# Side-chain substitutions in a minibinder against a Bacillota Dps protein

The site studied here, on DNA protection during starvation protein 1 (Dps) from Bacillota, posed a problem of mixed chemistry. Its largely helical surface placed aromatic and other nonpolar side chains among lysines and glutamates, so a binder had to cover greasy patches while accommodating charges of both signs. All structures and effects on binding reported here came from computation, not experiment.

Target sequence: MEKLIEQLNAYMANLAVLHRKLQNYHWNVTGPQFFTLHAKLEEYYTHVNEGIDVVAEEILKLQGEPLGTMASYLKIATLKEAENKKISADAVVKSVIADFTTMKKQICDIKAAADAANVYEVSTMADDFIAEYSKAIWMLRQSQE

Starting binder sequence: SMTREEKKRLLRRFLEQMDEAADREDAETFRRVLKELFETFKDDPQAMELSAEVEREMWREAQ

Co-folded model of the target and the binder:
Amino acid sequence: MEKLIEQLNAYMANLAVLHRKLQNYHWNVTGPQFFTLHAKLEEYYTHVNEGIDVVAEEILKLQGEPLGTMASYLKIATLKEAENKKISADAVVKSVIADFTTMKKQICDIKAAADAANVYEVSTMADDFIAEYSKAIWMLRQSQE
Amino acid sequence: SMTREEKKRLLRRFLEQMDEAADREDAETFRRVLKELFETFKDDPQAMELSAEVEREMWREAQ
């Protein structure tokens, strides 16, 4: 249980960095195709932000302590922040696909740990995240074609 | 030309078609509609604002 809580906090730290990163991209994306990606990035960062609370509440149900400061998140997160500058739509799409793929792998590992511990609610939460990442990655890949 | 509300309705129709294509993993339809959306609005100065408004409305309605 303690290890699962540690994994959940690490995942939440990455969600927090990803939330800021997606919103940074939303402000800074450029190029001729930017307007649909601009709107989609808002949907993505909104869903990621909601996901932070969902994860924190599962940690509390497991009687863990959710991390709640940006300093804590940056200390343990593995995702890299976006730079404070304009970025092309193509570069954003590549970056977001890579990050969603990393997040999908991380939550799949959490699902496996939750299943092994018979923690049904965390396994169900993980399924929801996995489905969202899979659909978003698919859609972003179509936009590259 | 189109009013602001007419543009929003057209954007919404395109986005709904893309979402339906994504649900059935219809890549050809998804890409075709995405291209049509871009060609229709690529030179419209309101495209960024209106696209964001429509996506936000659709997301809230799905809640």

The binder had 63 residues in three helices. Helix 1 and the beginning of helix 2 faced target K135, W138, M139 and Q142. The rest of helix 2 reached target Q33, F35, T36 and S143, and helix 3 ran along the target helix from F35 to T46. Every substitution was made in the binder, and each design was built on and compared with the running best, initially the starting sequence.

## 1. R31A

R31, in helix 2, hydrogen-bonded to target Q142 and lay against target E145. Replacing it with alanine gave a predicted loss in binding. A31 had no persistent contact with the target, although binder A22 picked up one with target K135. A methyl group probably could not replace the reach and polar tip of arginine. The starting sequence remained the running best.

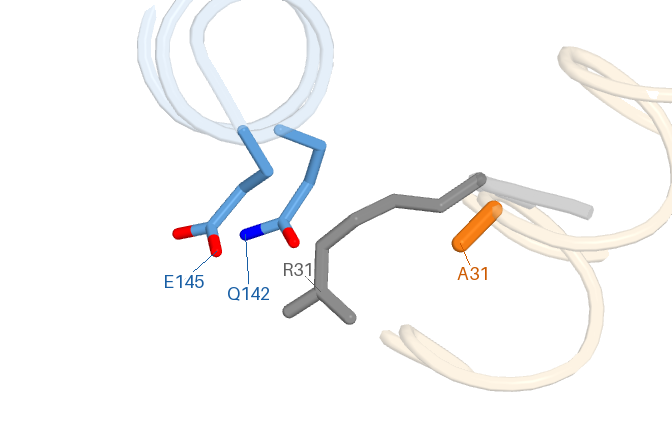
R31A is shown beside target Q142 and E145, with the old side chain in gray, the new one in orange and target residues in blue. Here and below, any dashes link polar atoms that lie close in one sampled model; the discussion ignores those that don't recur across predictions.

## 2. Q17E

Q17E added a negative charge at a helix 1 position that made no lasting contact with the target. Predicted binding was essentially unchanged. E17 also stayed out of the interface, which likely explained the indifference, and the substitution was not retained.

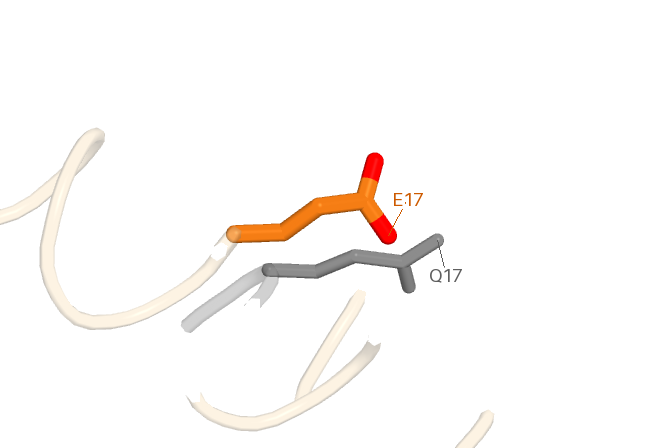
Q17E is shown with no target residue near enough to be drawn.

## 3. D19V, E25D and L37M

In helix 1, D19 formed a salt bridge with target K135. E25, in the following loop, rested on target W138, and L37 in helix 2 touched target F35 and T36. Together, the three substitutions were computed to be strongly unfavorable. The variant could not be placed reliably on the target and was discarded. Valine could not have kept the salt bridge, and the other changes may have disturbed the packing, but their contributions could not be separated.

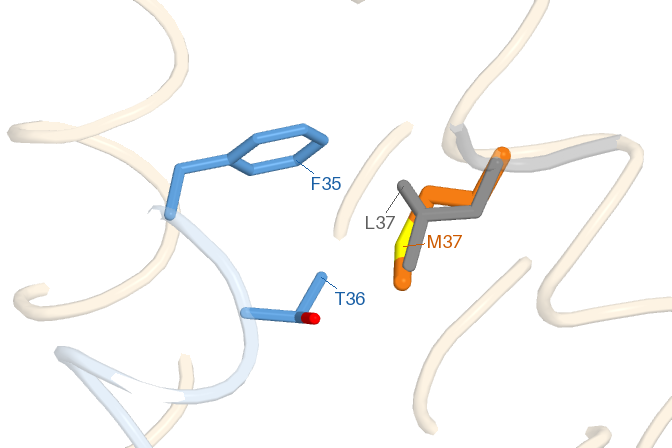
L37M is shown near target F35 and T36, with the variant overlaid on the earlier design's pose.

## 4. R31Y

This design put tyrosine in place of the arginine that contacted target Q142 and E145. A large predicted loss followed, and no dependable binding arrangement emerged. Because the loss exceeded that with alanine, removal of arginine was probably not the whole cause; a rigid ring may have fitted poorly where a flexible chain had lain. R31 was kept.

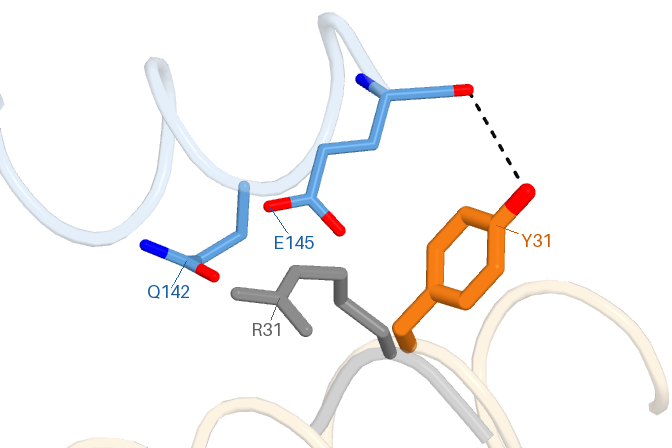
R31Y is shown with target Q142 and E145.

## 5. E55L

E55, in helix 3, touched target A39 and held its negative charge close to that of target E43. Substitution with leucine produced a predicted gain. L55 contacted both A39 and K40 of the target. Elsewhere, binder A22 gained a contact with target K135, while binder S51 lost one with target F35.

Leucine probably helped by removing the repulsion between glutamates and by offering a nonpolar surface to the alanine and the hydrocarbon stem of the lysine. This design became the running best.

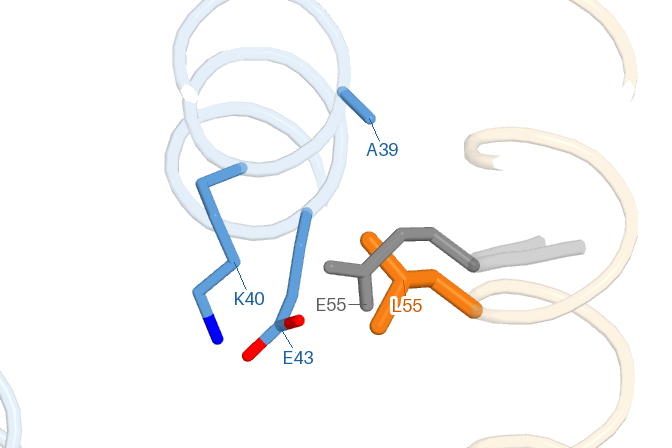
E55L is shown among target A39, K40 and E43.

## 6. D19R, A27L and K42A

D19 paired with target K135, A27 in helix 2 sat against target W138, and the binder's loop residue K42 only grazed target F35. The combination led to a large predicted loss, leaving the binder's placement uncertain. Arginine would have brought a like charge toward K135, and leucine may have crowded W138, but neither substitution was tested alone. None of the three was carried forward.

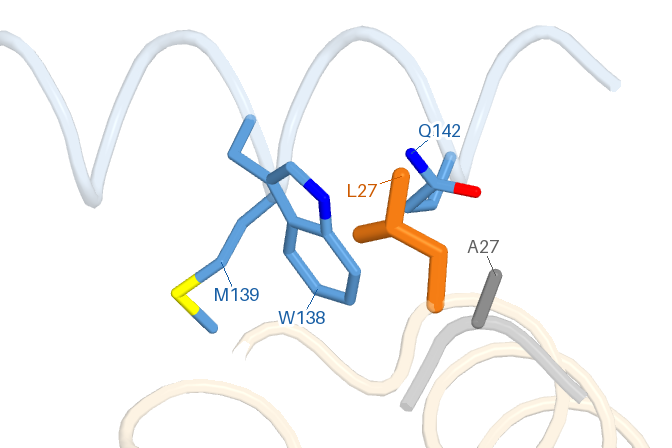
A27L is shown near target W138, M139 and Q142, with the variant overlaid on the earlier design's pose.

## 7. R31K

R31K preserved the positive charge of the residue that hydrogen-bonded to target Q142 and touched target E145. It was computed to be about neutral. K31 gave up the Q142 contacts but formed a salt bridge with E145, so one polar interaction apparently compensated for another. Alongside the alanine and tyrosine results, this suggested that the position suited a long, flexible, basic side chain. The running best retained R31.

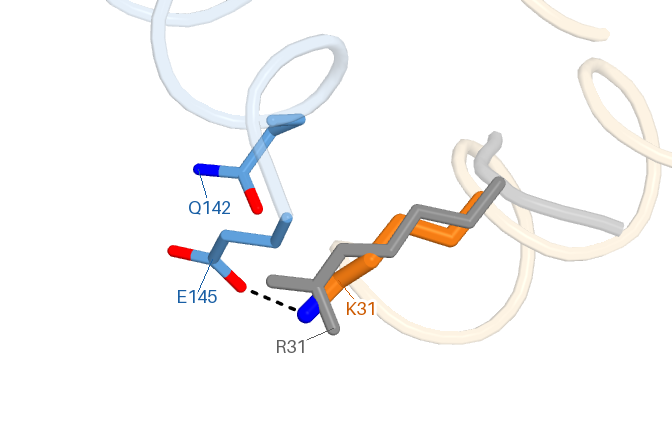
R31K is shown next to target Q142 and E145.

## 8. D23E

D23, in helix 1, made a second salt bridge to target K135. Lengthening it by one methylene group was computed to be unfavorable. E23 carried the same charge but no longer engaged the target consistently. The shorter aspartate probably held its carboxylate in a better position for the lysine, and it was kept.

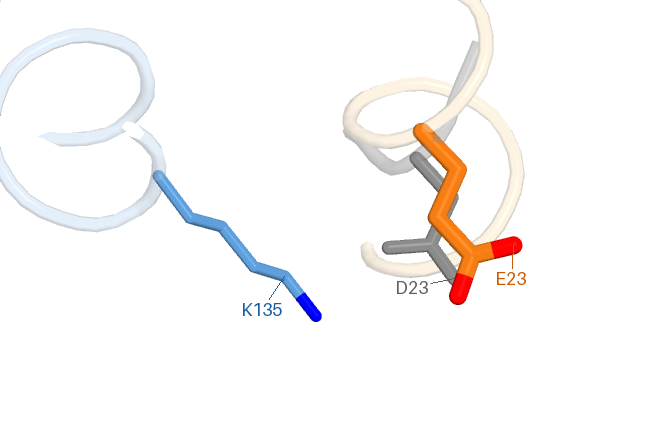
D23E is shown with target K135.

## 9. F30T

The ring of F30, in helix 2, nestled against target W138, M139 and Q142. Threonine at this position caused a large predicted loss, and the modelled complex was too uncertain for contacts to be assigned. A small, polar, β-branched residue probably left the tryptophan and methionine poorly covered, and it may also have weakened the helix. F30 stayed in place.

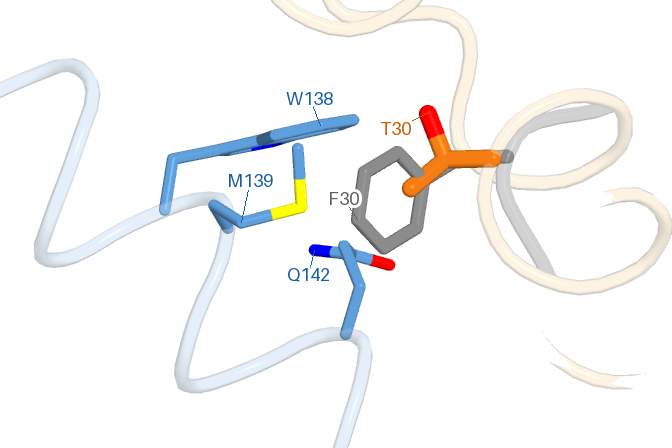
F30T is shown against target W138, M139 and Q142.

## 10. R56Y

R56, in helix 3, formed a salt bridge with target E42. Exchanging it for tyrosine brought neither a predicted gain nor a loss of note. Y56 leaned on target T46 instead, and new contacts appeared between binder M48 and target F35 and between binder W59 and target T46. The added packing plausibly offset the missing ion pair. The running best was unchanged.

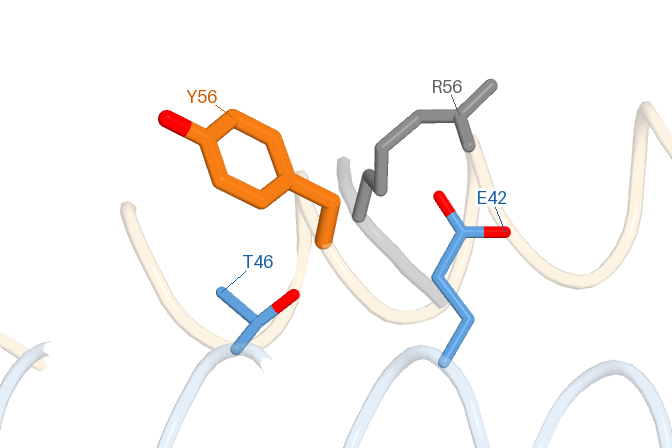
R56Y is shown beside target E42 and T46.

## 11. M48K

M48K introduced a positive charge where helix 3 touched target H38. The computed effect was negligible. K48 maintained the contact, presumably because the hydrocarbon portion of lysine could stand in for methionine. The substitution was not adopted.

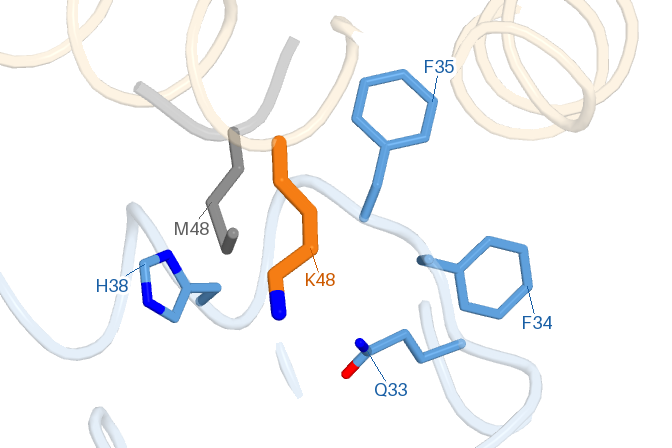
M48K is shown near target Q33, F34, F35 and H38.

## 12. R56H

Here histidine replaced the arginine paired with target E42. The result was a predicted loss. H56 formed no stable contact with the target. Shorter than arginine and usually uncharged, it apparently surrendered the salt bridge without gaining the compensating packing seen with tyrosine. R56 was retained.

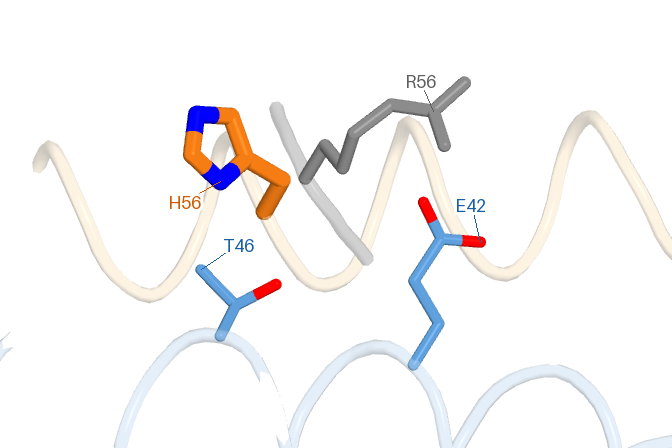
R56H is shown with target E42 and T46.

## 13. A22V

A22, in helix 1, lay against target K135, W138 and M139. Enlarging it to valine was computed to be strongly unfavorable. V22 touched the same three residues, and binder L34 gained a contact with target F34. However, the salt bridge from binder D19 to target K135 disappeared, as did the contact between binder L55 and target K40. These changes suggested that two extra methyl groups in a tight space had shifted the binder. Alanine was kept.

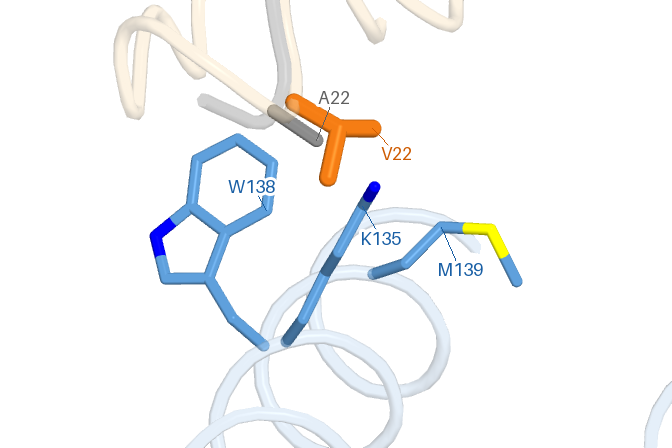
A22V is shown among target K135, W138 and M139.

## 14. A52L

A52, in helix 3, made only glancing contact with target A39 and E42. Leucine here was computed to be favorable. L52 fitted against target H38, A39 and E42, and binder W59 gained a contact with target T46. Unlike A22, this alanine seemed to border unfilled space, which a larger nonpolar side chain could occupy. The design, carrying E55L and A52L, became the running best.

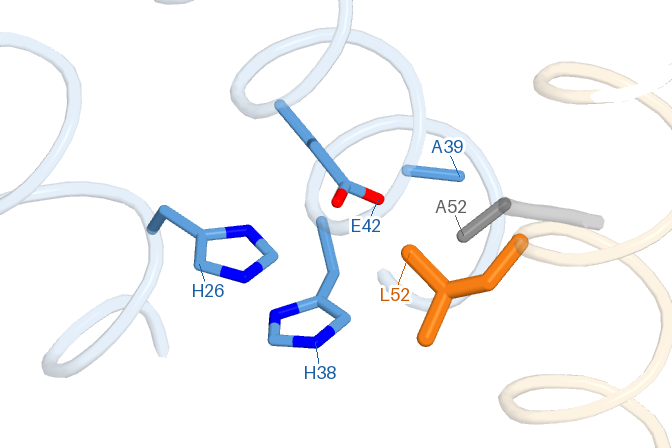
A52L is shown with target H26, H38, A39 and E42.

## 15. D19Y, F30M and L55Y

These substitutions replaced the partner of target K135 at position 19, the ring against target W138, M139 and Q142 at position 30, and the leucine touching target A39 and K40 at position 55. The predicted loss was large, and no credible bound structure was obtained. A missing salt bridge, reduced aromatic packing or crowding at position 55 could each have contributed. The running best stood.

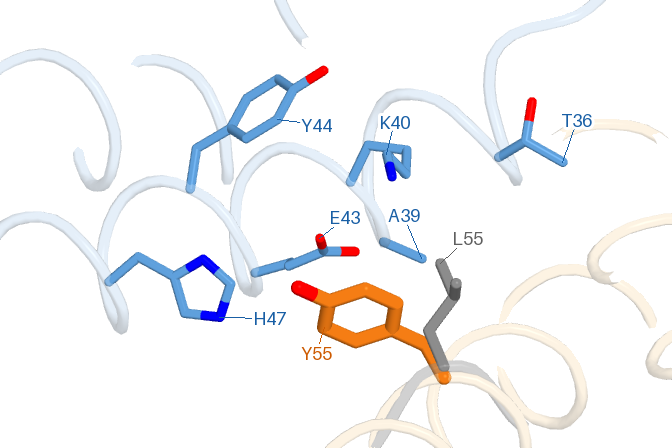
L55Y is shown near target T36, A39, K40, E43, Y44 and H47, with the variant overlaid on the earlier design's pose.

## 16. D19E, R31K and W59Y

D19 paired with target K135, and R31 contacted target Q142 and E145. In the running best, W59 of helix 3 lay across target T46, H47 and E50 and hydrogen-bonded to H47. The three substitutions together yielded a predicted gain, and all were retained.

E19 bridged to both K40 and K135 of the target, although it also approached the like charge of target E43. K31 touched target Q142 and formed a salt bridge with target E145. Y59 kept the tryptophan's three neighbors, added target E43 and hydrogen-bonded to target E50 instead of H47. Since R31K alone had been neutral in an earlier background, the longer acid or the tyrosine hydroxyl may have mattered more, but no substitution could be credited individually.

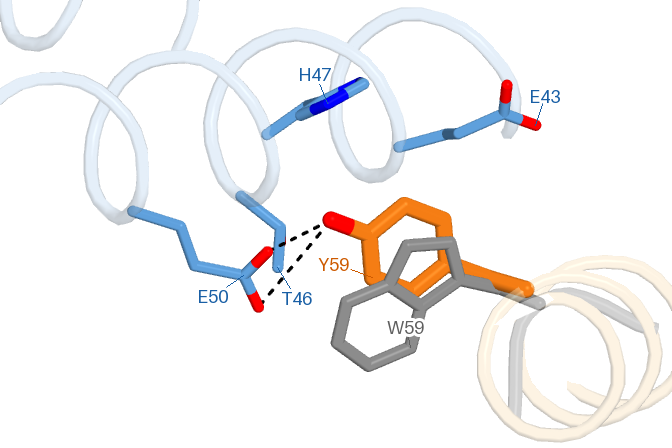
W59Y is shown along target E43, T46, H47 and E50.

## The best design and the preferences of the site

Design 16 was the best overall. It carried D19E, R31K, A52L, E55L and W59Y, had a confidently modelled interface, and showed a large predicted gain over the starting binder.

Final binder sequence: SMTREEKKRLLRRFLEQMEEAADREDAETFKRVLKELFETFKDDPQAMELSLEVLREMYREAQ

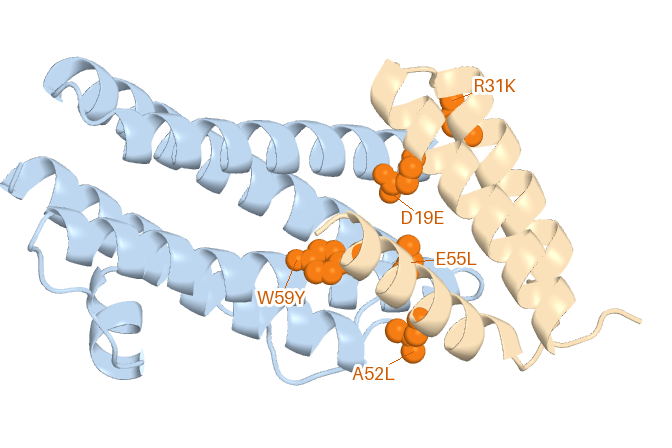
The final complex is shown with the target in pale blue, the binder in pale orange and side chains that differ from the start as orange spheres.

Around target W138 and M139, the predictions favored a small residue at binder position 22 and a large nonpolar ring at 30. They favored acids facing target K135, with aspartate preferred at 23; glutamate at 19 was supported only in combination. Position 31 suited arginine or lysine, within reach of target Q142 and E145.

Along helix 3, leucines at 52 and 55 were favored for covering target H38, A39 and K40. Position 56 accepted either arginine paired with target E42 or tyrosine against target T46, and an aromatic residue at 59 extended the interface to target H47 and E50. Binder L37, F38, F41 and A47 surrounded target F35 with nonpolar side chains, although none was tested alone. Positions 17 and 48 each tolerated the one charged substitution tried.

The predictions argued against added bulk at 22, a small polar residue at 30, alanine or tyrosine at 31, histidine at 56, and an acid at 55 next to target E43. Overall, they favored filling open space with nonpolar side chains, leaving snug contacts undisturbed, and matching charged residues to their partners in length as well as sign.